The target is a pentapeptide repeat-containing protein from a Nitrospinota bacterium.

Target sequence: MNMTREKLEQLIEEAAQKGEPLSLEGEDLSWADLSGCDLTDANLRGASLVRANLSGADLSGADLREADFRNADLEGAVLRDALLSDADVAGASFREADLVGADMEGVNFDEAIVEDAQFL

Starting minibinder sequence: MTKREEAIEIAKEAIKILEKGEDENGEVLEALKKIKKVLEEEGVHSIIDYLFYLYKYIQKHKREYGDEPPTEAQELLKLLREILEYLER

Structure prediction before any mutation:
């Protein structure tokens, strides 16, 4: 599925108006521009986010279990209390990301950048 | 002794072992397991999950290549000191 920034923003607004968490479970969001998006509490379980731009996105409380973030840009992203168990973040950048409370058990950090990430 | 006080003592010992380069008996791994239980009760996961990754990476690199990767070893030590500071607040 080709997810344009405009379509994504529509889905985010629609979920917010309904008071429901956005679901993008299993979606192919590779290369997508998700920068600065409000993805709080979103369900992204098993999504492909390969080379996606998530810089500055708010992923607080999101379900990212088993998601594929290989080579994604998460610089400055907020991942407070997000569920990342078994995600693949190889080559991804978490530079200056907020990881306080995130569950990252089983995550593959090979070649990931975690410089200045906040863990506490 | 409370679990928090025990975790402080365990972190201090793990830091000493790592500073000497003498983790011959898996003492650091056991320390990480005990610290994990305390931190999980407080909702603190990411730092210890990353520490487990670093520890396994260092052991794999040492076993396969004979030497610890110095960058990752220093990062592990740095993060343990941050945990100790957190627990002592």
């Amino acid at each position: 599925m080709n997810m344009t920034r405009e379509k994504l923003e529509q889905l985010i607004e629609e979920a917010a108006q309904k008071g429901e968490p956005l679901s993008l479970e299993g979606e192919d969001l590779s290369w997508a521009d998700l920068s600065g998006c409000d993805l709080t509490d979103a369900n992204l379980r098993g999504a492909s986010l390969v080379r996606a731009n998530l810089s500055g996105a708010d992923l607080s409380g999101a379900d990212l279990r088993e998601a594929d973030f290989r080579n994604a840009d998460l610089e400055g992203a907020v991942l407070r209390d997000a569920l990342l168990s078994d995600a693949d973040v190889a080559g991804a950048s978490f530079r200056e990301a907020d990881l306080v409370g995130a569950d990252m058990e089983g995550v593959n950090f090979d070649e990931a950048i975690v410089e200045d990430a906040q863990f506490l | 002794m409370t679990k928090r006080e025990e975790a402080i003592e365990i972190a201090k010992e793990a830091i000493k072992i790592l500073e000497k380069g003498e983790d011959e008996n898996g003492e650091v791994l056991e320390a990480l397991k005990k610290i994990k239980k305390v931190l999980e009760e407080e909702g603190v996961h990411s730092i210890i999950d990353y520490l487990f990754y670093l520890y396994k990476y260092i052991q794999k690199h040492k076993r396969e290549y004979g030497d610890e990767p110095p960058t990752e070893a220093q990062e592990l030590l740095k993060l343990l000191r941050e945990i100790l500071e957190y627990l002592e607040r």

All structures and binding outcomes described here are computed, and none has been measured.

The first design puts leucine in place of the binder's Tyr50 on helix 3, with tryptophan in place of Glu75 and glutamine in place of Glu82 on helix 4. Predicted binding is stronger, and it becomes the incumbent, the design to beat. Leu50 keeps the tyrosine's contacts with target Phe109 and Phe119 but loses Val114. The glutamates made little contact, whereas Trp75 lies along target Ala112 to Glu115, and Gln82 hydrogen-bonds to the target backbone at Ala117 and Phe119. The pose shifts, costing binder Ser46 its hold on target Leu99 and Ala102. The added helix 4 contacts plausibly explain the gain, though no substitution is isolated.

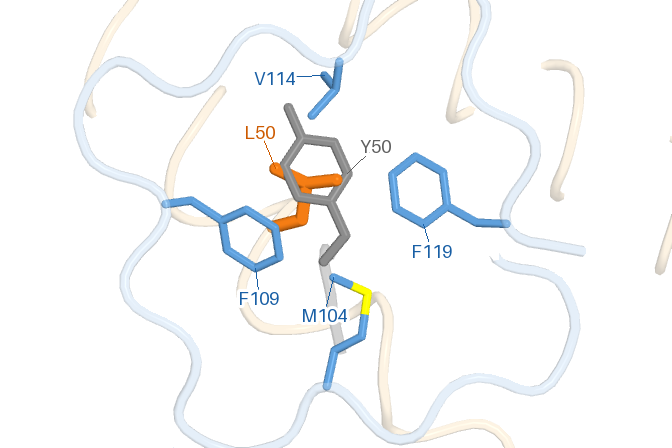
Leucine (orange) in place of Tyr50 (gray), with target Met104, Phe109, Val114 and Phe119 in blue. Throughout, dashed lines are the polar contacts of just the one model drawn; the text follows the consensus of the predictions, so the two can differ.

Glutamine in place of Asp49 and leucine in place of Tyr53, both on helix 3, are expected to hurt. Asp49 only grazes target Gly106, but Tyr53 rests against target Phe109 and Asp110 and hydrogen-bonds to the Glu111 backbone. The variant cannot be placed reliably, though a leucine side chain could not supply that bond.

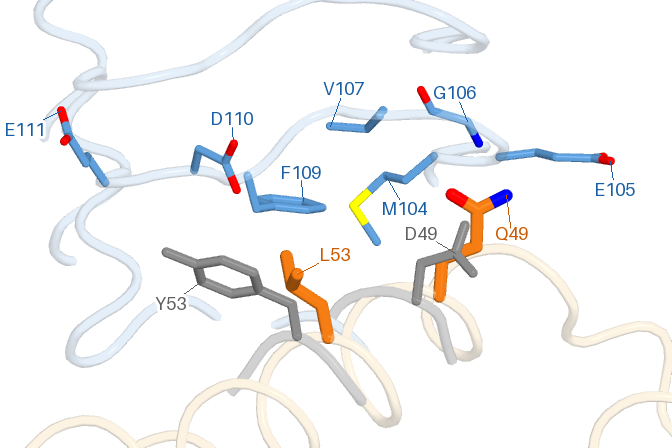
Leucine in place of Tyr53 and glutamine in place of Asp49, with target Gly106, Phe109, Asp110 and Glu111.

With tryptophan in place of Leu79, asparagine in place of Gln82 and valine in place of Ile83, predicted binding is much weaker. In the incumbent, Leu79 meets target Phe119 and Ile83 meets target Leu120. The new pose is uncertain; tryptophan may crowd this face of helix 4, while the shorter asparagine may fall short of the target backbone.

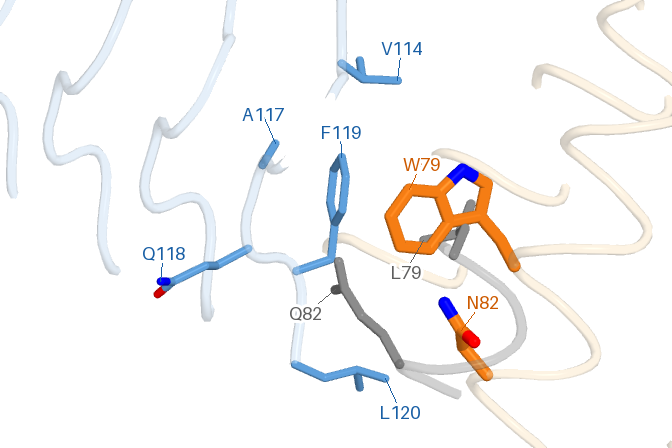
Asparagine in place of Gln82 and tryptophan in place of Leu79, with target Ala117 to Leu120.

Aspartate in place of Gln82, paired with leucine in place of Ile83, is expected to hurt badly. No dependable pose emerges. Aspartate is shorter than glutamine and cannot normally donate a side-chain hydrogen bond, and leucine may fit target Leu120 differently.

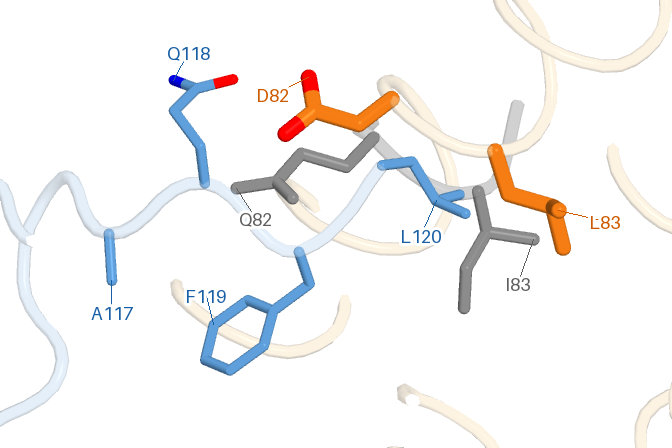
Aspartate in place of Gln82 and leucine in place of Ile83, with target Ala117 to Leu120.

The next design has lysine in place of Ile47 and arginine in place of Tyr53, and its predicted binding is far weaker. Ile47, on helix 3, sits against target Phe119 and Leu120, while Tyr53 covers target Phe109. Charged groups probably suit these nonpolar surfaces poorly, although the new contacts remain unresolved.

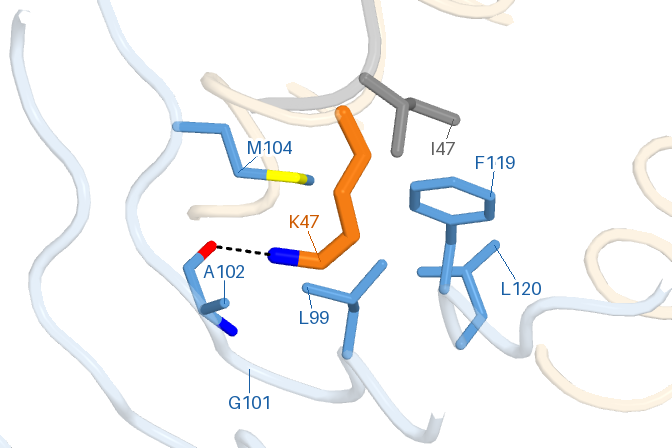
Lysine in place of Ile47, with target Met104, Phe119 and Leu120.

Phenylalanine in place of both Trp75 and Lys78, with isoleucine in place of Gln82, is expected to hurt greatly. Helix 4 gives up its broad indole ring, the charge that pairs Lys78 with target Asp116, and the amide that bonds to the target backbone. Any of these could matter, and there is no trustworthy pose to consult.

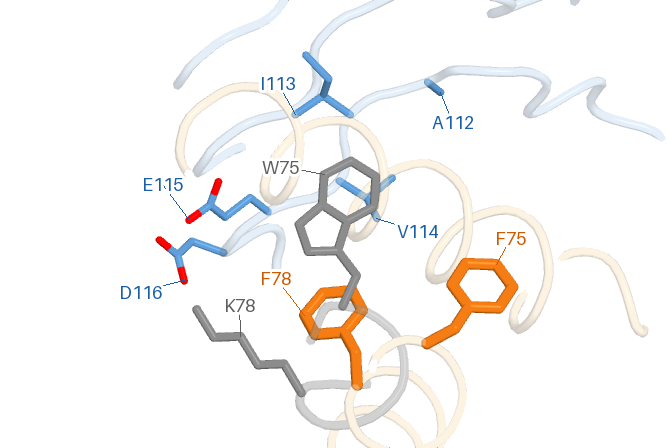
Phenylalanine in place of Trp75 and Lys78, overlaid on the incumbent's pose, with target Ala112 to Asp116.

Glutamate in place of Gln82, again with leucine in place of Ile83, makes predicted binding much weaker and leaves the pose unsettled. Glutamate has glutamine's reach but adds a charge and lacks its hydrogen-bond donor. Length alone may therefore be insufficient, but both acidic variants carry Leu83, which could equally be responsible.

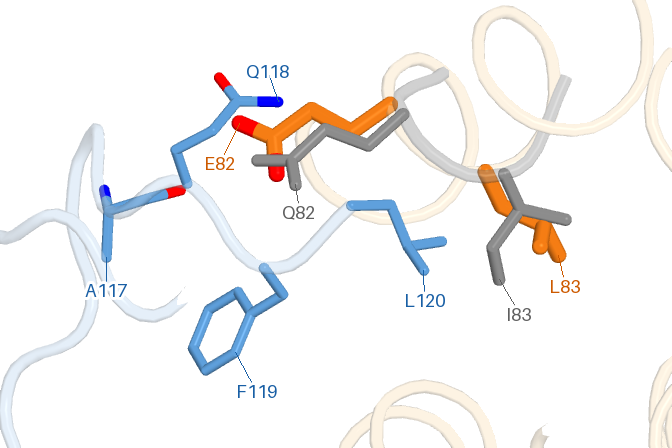
Glutamate in place of Gln82 and leucine in place of Ile83, overlaid on the incumbent's pose, with target Ala117 to Leu120.

A design with glutamate in place of Asp49 and tyrosine in place of Leu79 has far weaker predicted binding. Asp49 makes little contact, whereas Leu79 lies against target Phe119, where a larger ring bearing a hydroxyl may not fit. Without a reliable pose, this remains an inference.

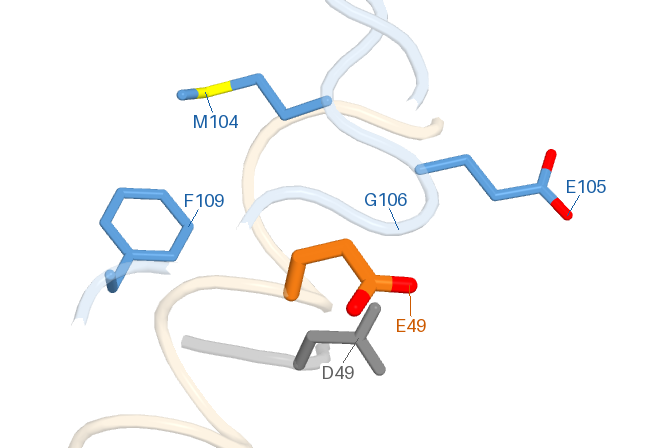
Glutamate in place of Asp49, with target Met104, Glu105, Gly106 and Phe109.

Tyrosine in place of Leu50, phenylalanine in place of Tyr53 and leucine in place of Ile83 are together expected to hurt severely. The binder's placement is uncertain. Phe53 lacks the hydroxyl for bonding to the backbone of target Glu111, and the restored Tyr50 may be too bulky for the shifted pose.

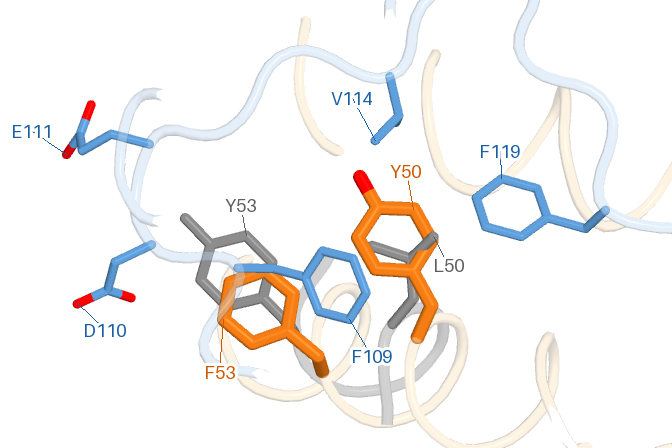
Tyrosine in place of Leu50 and phenylalanine in place of Tyr53, with target Phe109, Glu111 and Phe119.

Leucine in place of Val44, in a binder loop, and asparagine in place of Lys78 are expected to help. Valine only brushes target Leu120, while the longer leucine settles against it. Asn78 trades the salt bridge with target Asp116 for a hydrogen bond to the backbone of target Ala117. Either change could account for the gain, and both enter the incumbent.

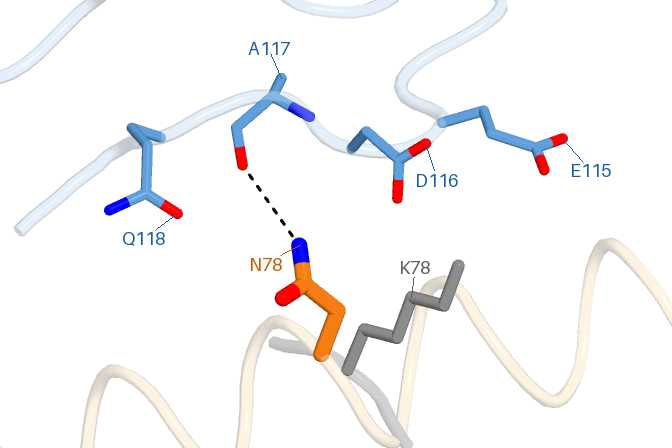
Asparagine in place of Lys78, with target Glu115 to Gln118.

With glycine in place of Ser46 and glutamate in place of Asp49, predicted binding is much stronger, and both substitutions are kept. Ser46 rests on target Met104, which glycine only skims. Asp49 has no steady partner, but Glu49 reaches the backbone of target Gly106, despite the like charge of target Glu105 nearby. Binder His45 also gains contact with that target glutamate, while Tyr53 loses a hydrogen bond to the target's Phe109 backbone. Glycine may let helix 3 seat differently, but the contacts do not fully explain so large a gain. Glu49 also appears in the poor design containing Tyr79, so it is no guarantee of improvement.

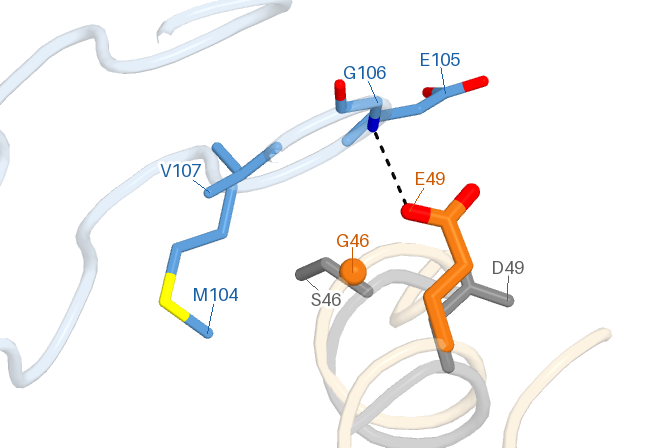
Glycine in place of Ser46 and glutamate in place of Asp49, with target Met104 to Val107.

Tyrosine in place of Leu44, isoleucine in place of Leu50 and asparagine in place of Leu79 are expected to hurt heavily. Between them, these leucines cover target Phe109, Phe119 and Leu120. Altered bulk, branching and polarity probably disturb that hydrophobic cluster, though the variant has no well-defined pose.

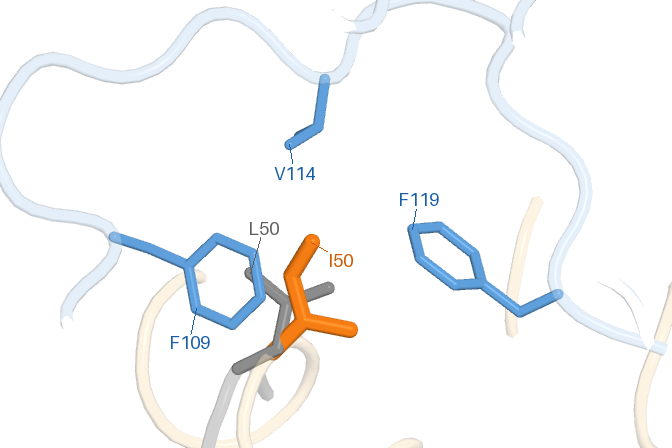
Isoleucine in place of Leu50, with target Phe109, Val114 and Phe119.

Putting valine in place of Glu49 and isoleucine in place of Gln82 leaves predicted binding far weaker and the pose in doubt. In the incumbent, Glu49 bonds to target Gly106, and Gln82 bonds to target Gln118 and the backbone of Ala117, Phe119 and Leu120. Neither hydrocarbon side chain can make such bonds, which likely contributes to the loss.

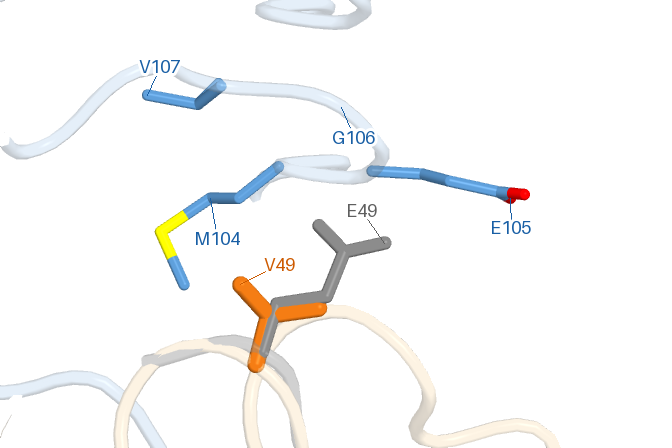
Valine in place of Glu49, overlaid on the incumbent's pose, with target Met104 to Val107.

Methionine in place of Ile47 and lysine in place of Tyr86, on helix 4, are expected to hurt greatly. Both original residues touch target Leu120, and Ile47 also meets target Met104 and Phe119. The new contacts cannot be assigned, but two flexible side chains, one charged, may enclose this patch less well.

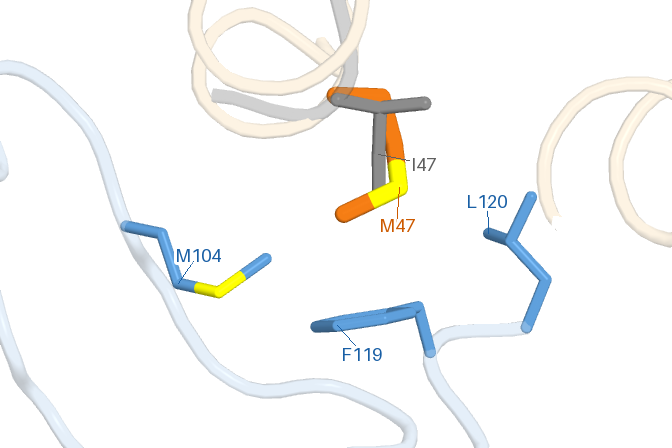
Methionine in place of Ile47, with target Met104, Phe119 and Leu120.

Another design has asparagine in place of His45 and phenylalanine in place of both Trp75 and Asn78; its predicted binding is much weaker. Asn45 hardly reaches target Glu105, and Phe75 keeps target Val114 and Glu115 but loses Ile113. Phe78 leans on target Asp116, an unpromising partner for a nonpolar ring. Binder Tyr53 switches its hydrogen bond from target Glu111 to Asp110, and Gln82 loses its bonds to target Gln118 and Leu120. The cost appears to be spread across the interface.

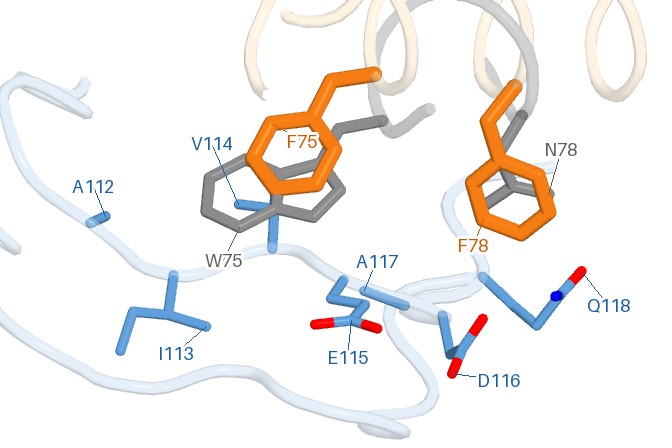
Phenylalanine in place of Trp75 and Asn78, with target Ala112 to Gln118.

Serine in place of Glu49 and tyrosine in place of Leu50 are expected to hurt badly. No reliable pose is available, but serine may be too short to reach target Gly106, and tyrosine may crowd target Phe109 and Phe119.

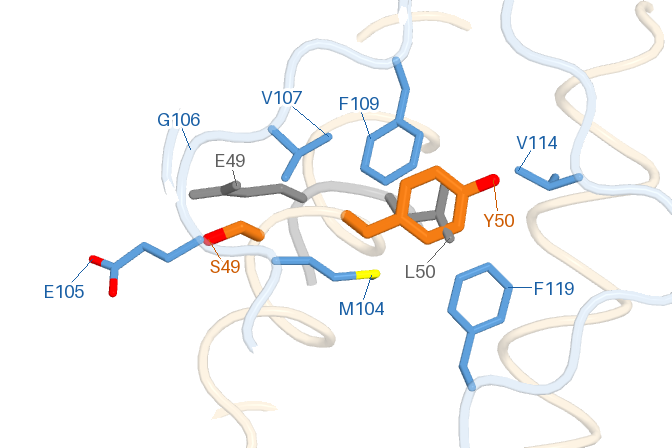
Tyrosine in place of Leu50 and serine in place of Glu49, with target Gly106, Phe109 and Phe119.

The best design overall carries Leu44, Gly46, Glu49, Leu50, Trp75, Asn78 and Gln82. Its interface is confidently modelled, and its predicted binding is far stronger than that of the starting design.

Final sequence: MTKREEAIEIAKEAIKILEKGEDENGEVLEALKKIKKVLEEEGLHGIIELLFYLYKYIQKHKREYGDEPPTEAQWLLNLLRQILEYLER

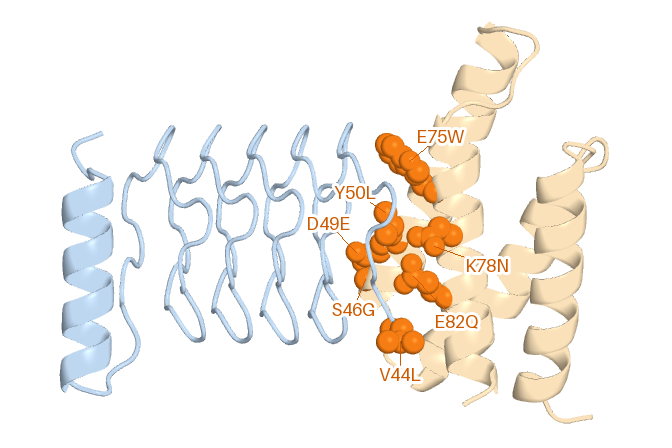
The final complex, with the target pale blue, the binder pale orange and side chains that differ from the start as orange spheres.

The predictions favor a binder that covers the nonpolar side chains in the target's loops from Met104 to Leu120 while hydrogen-bonding to their backbone. The cover comes from aliphatic residues at binder positions 44, 47, 50, 79 and 83 and tyrosines at 53 and 86, gathered around target Phe109, Phe119 and Leu120. Tryptophan at 75 extends it over target Ile113 to Glu115. The backbone bonds come from binder Glu49, Tyr53 and Gln82, with Glu49 favored in combination with Gly46, next to where His45 rests on target Glu105. The salt bridge to target Asp116 appears dispensable.

The predictions disfavor designs that put charge or extra polarity into the hydrophobic cluster, large rings at binder positions 50, 78 or 79, or a smaller ring at 75, as well as those that replace Tyr53 or Gln82. Every substitution is tested alongside others, so these preferences are firmer for the combinations than for any single residue.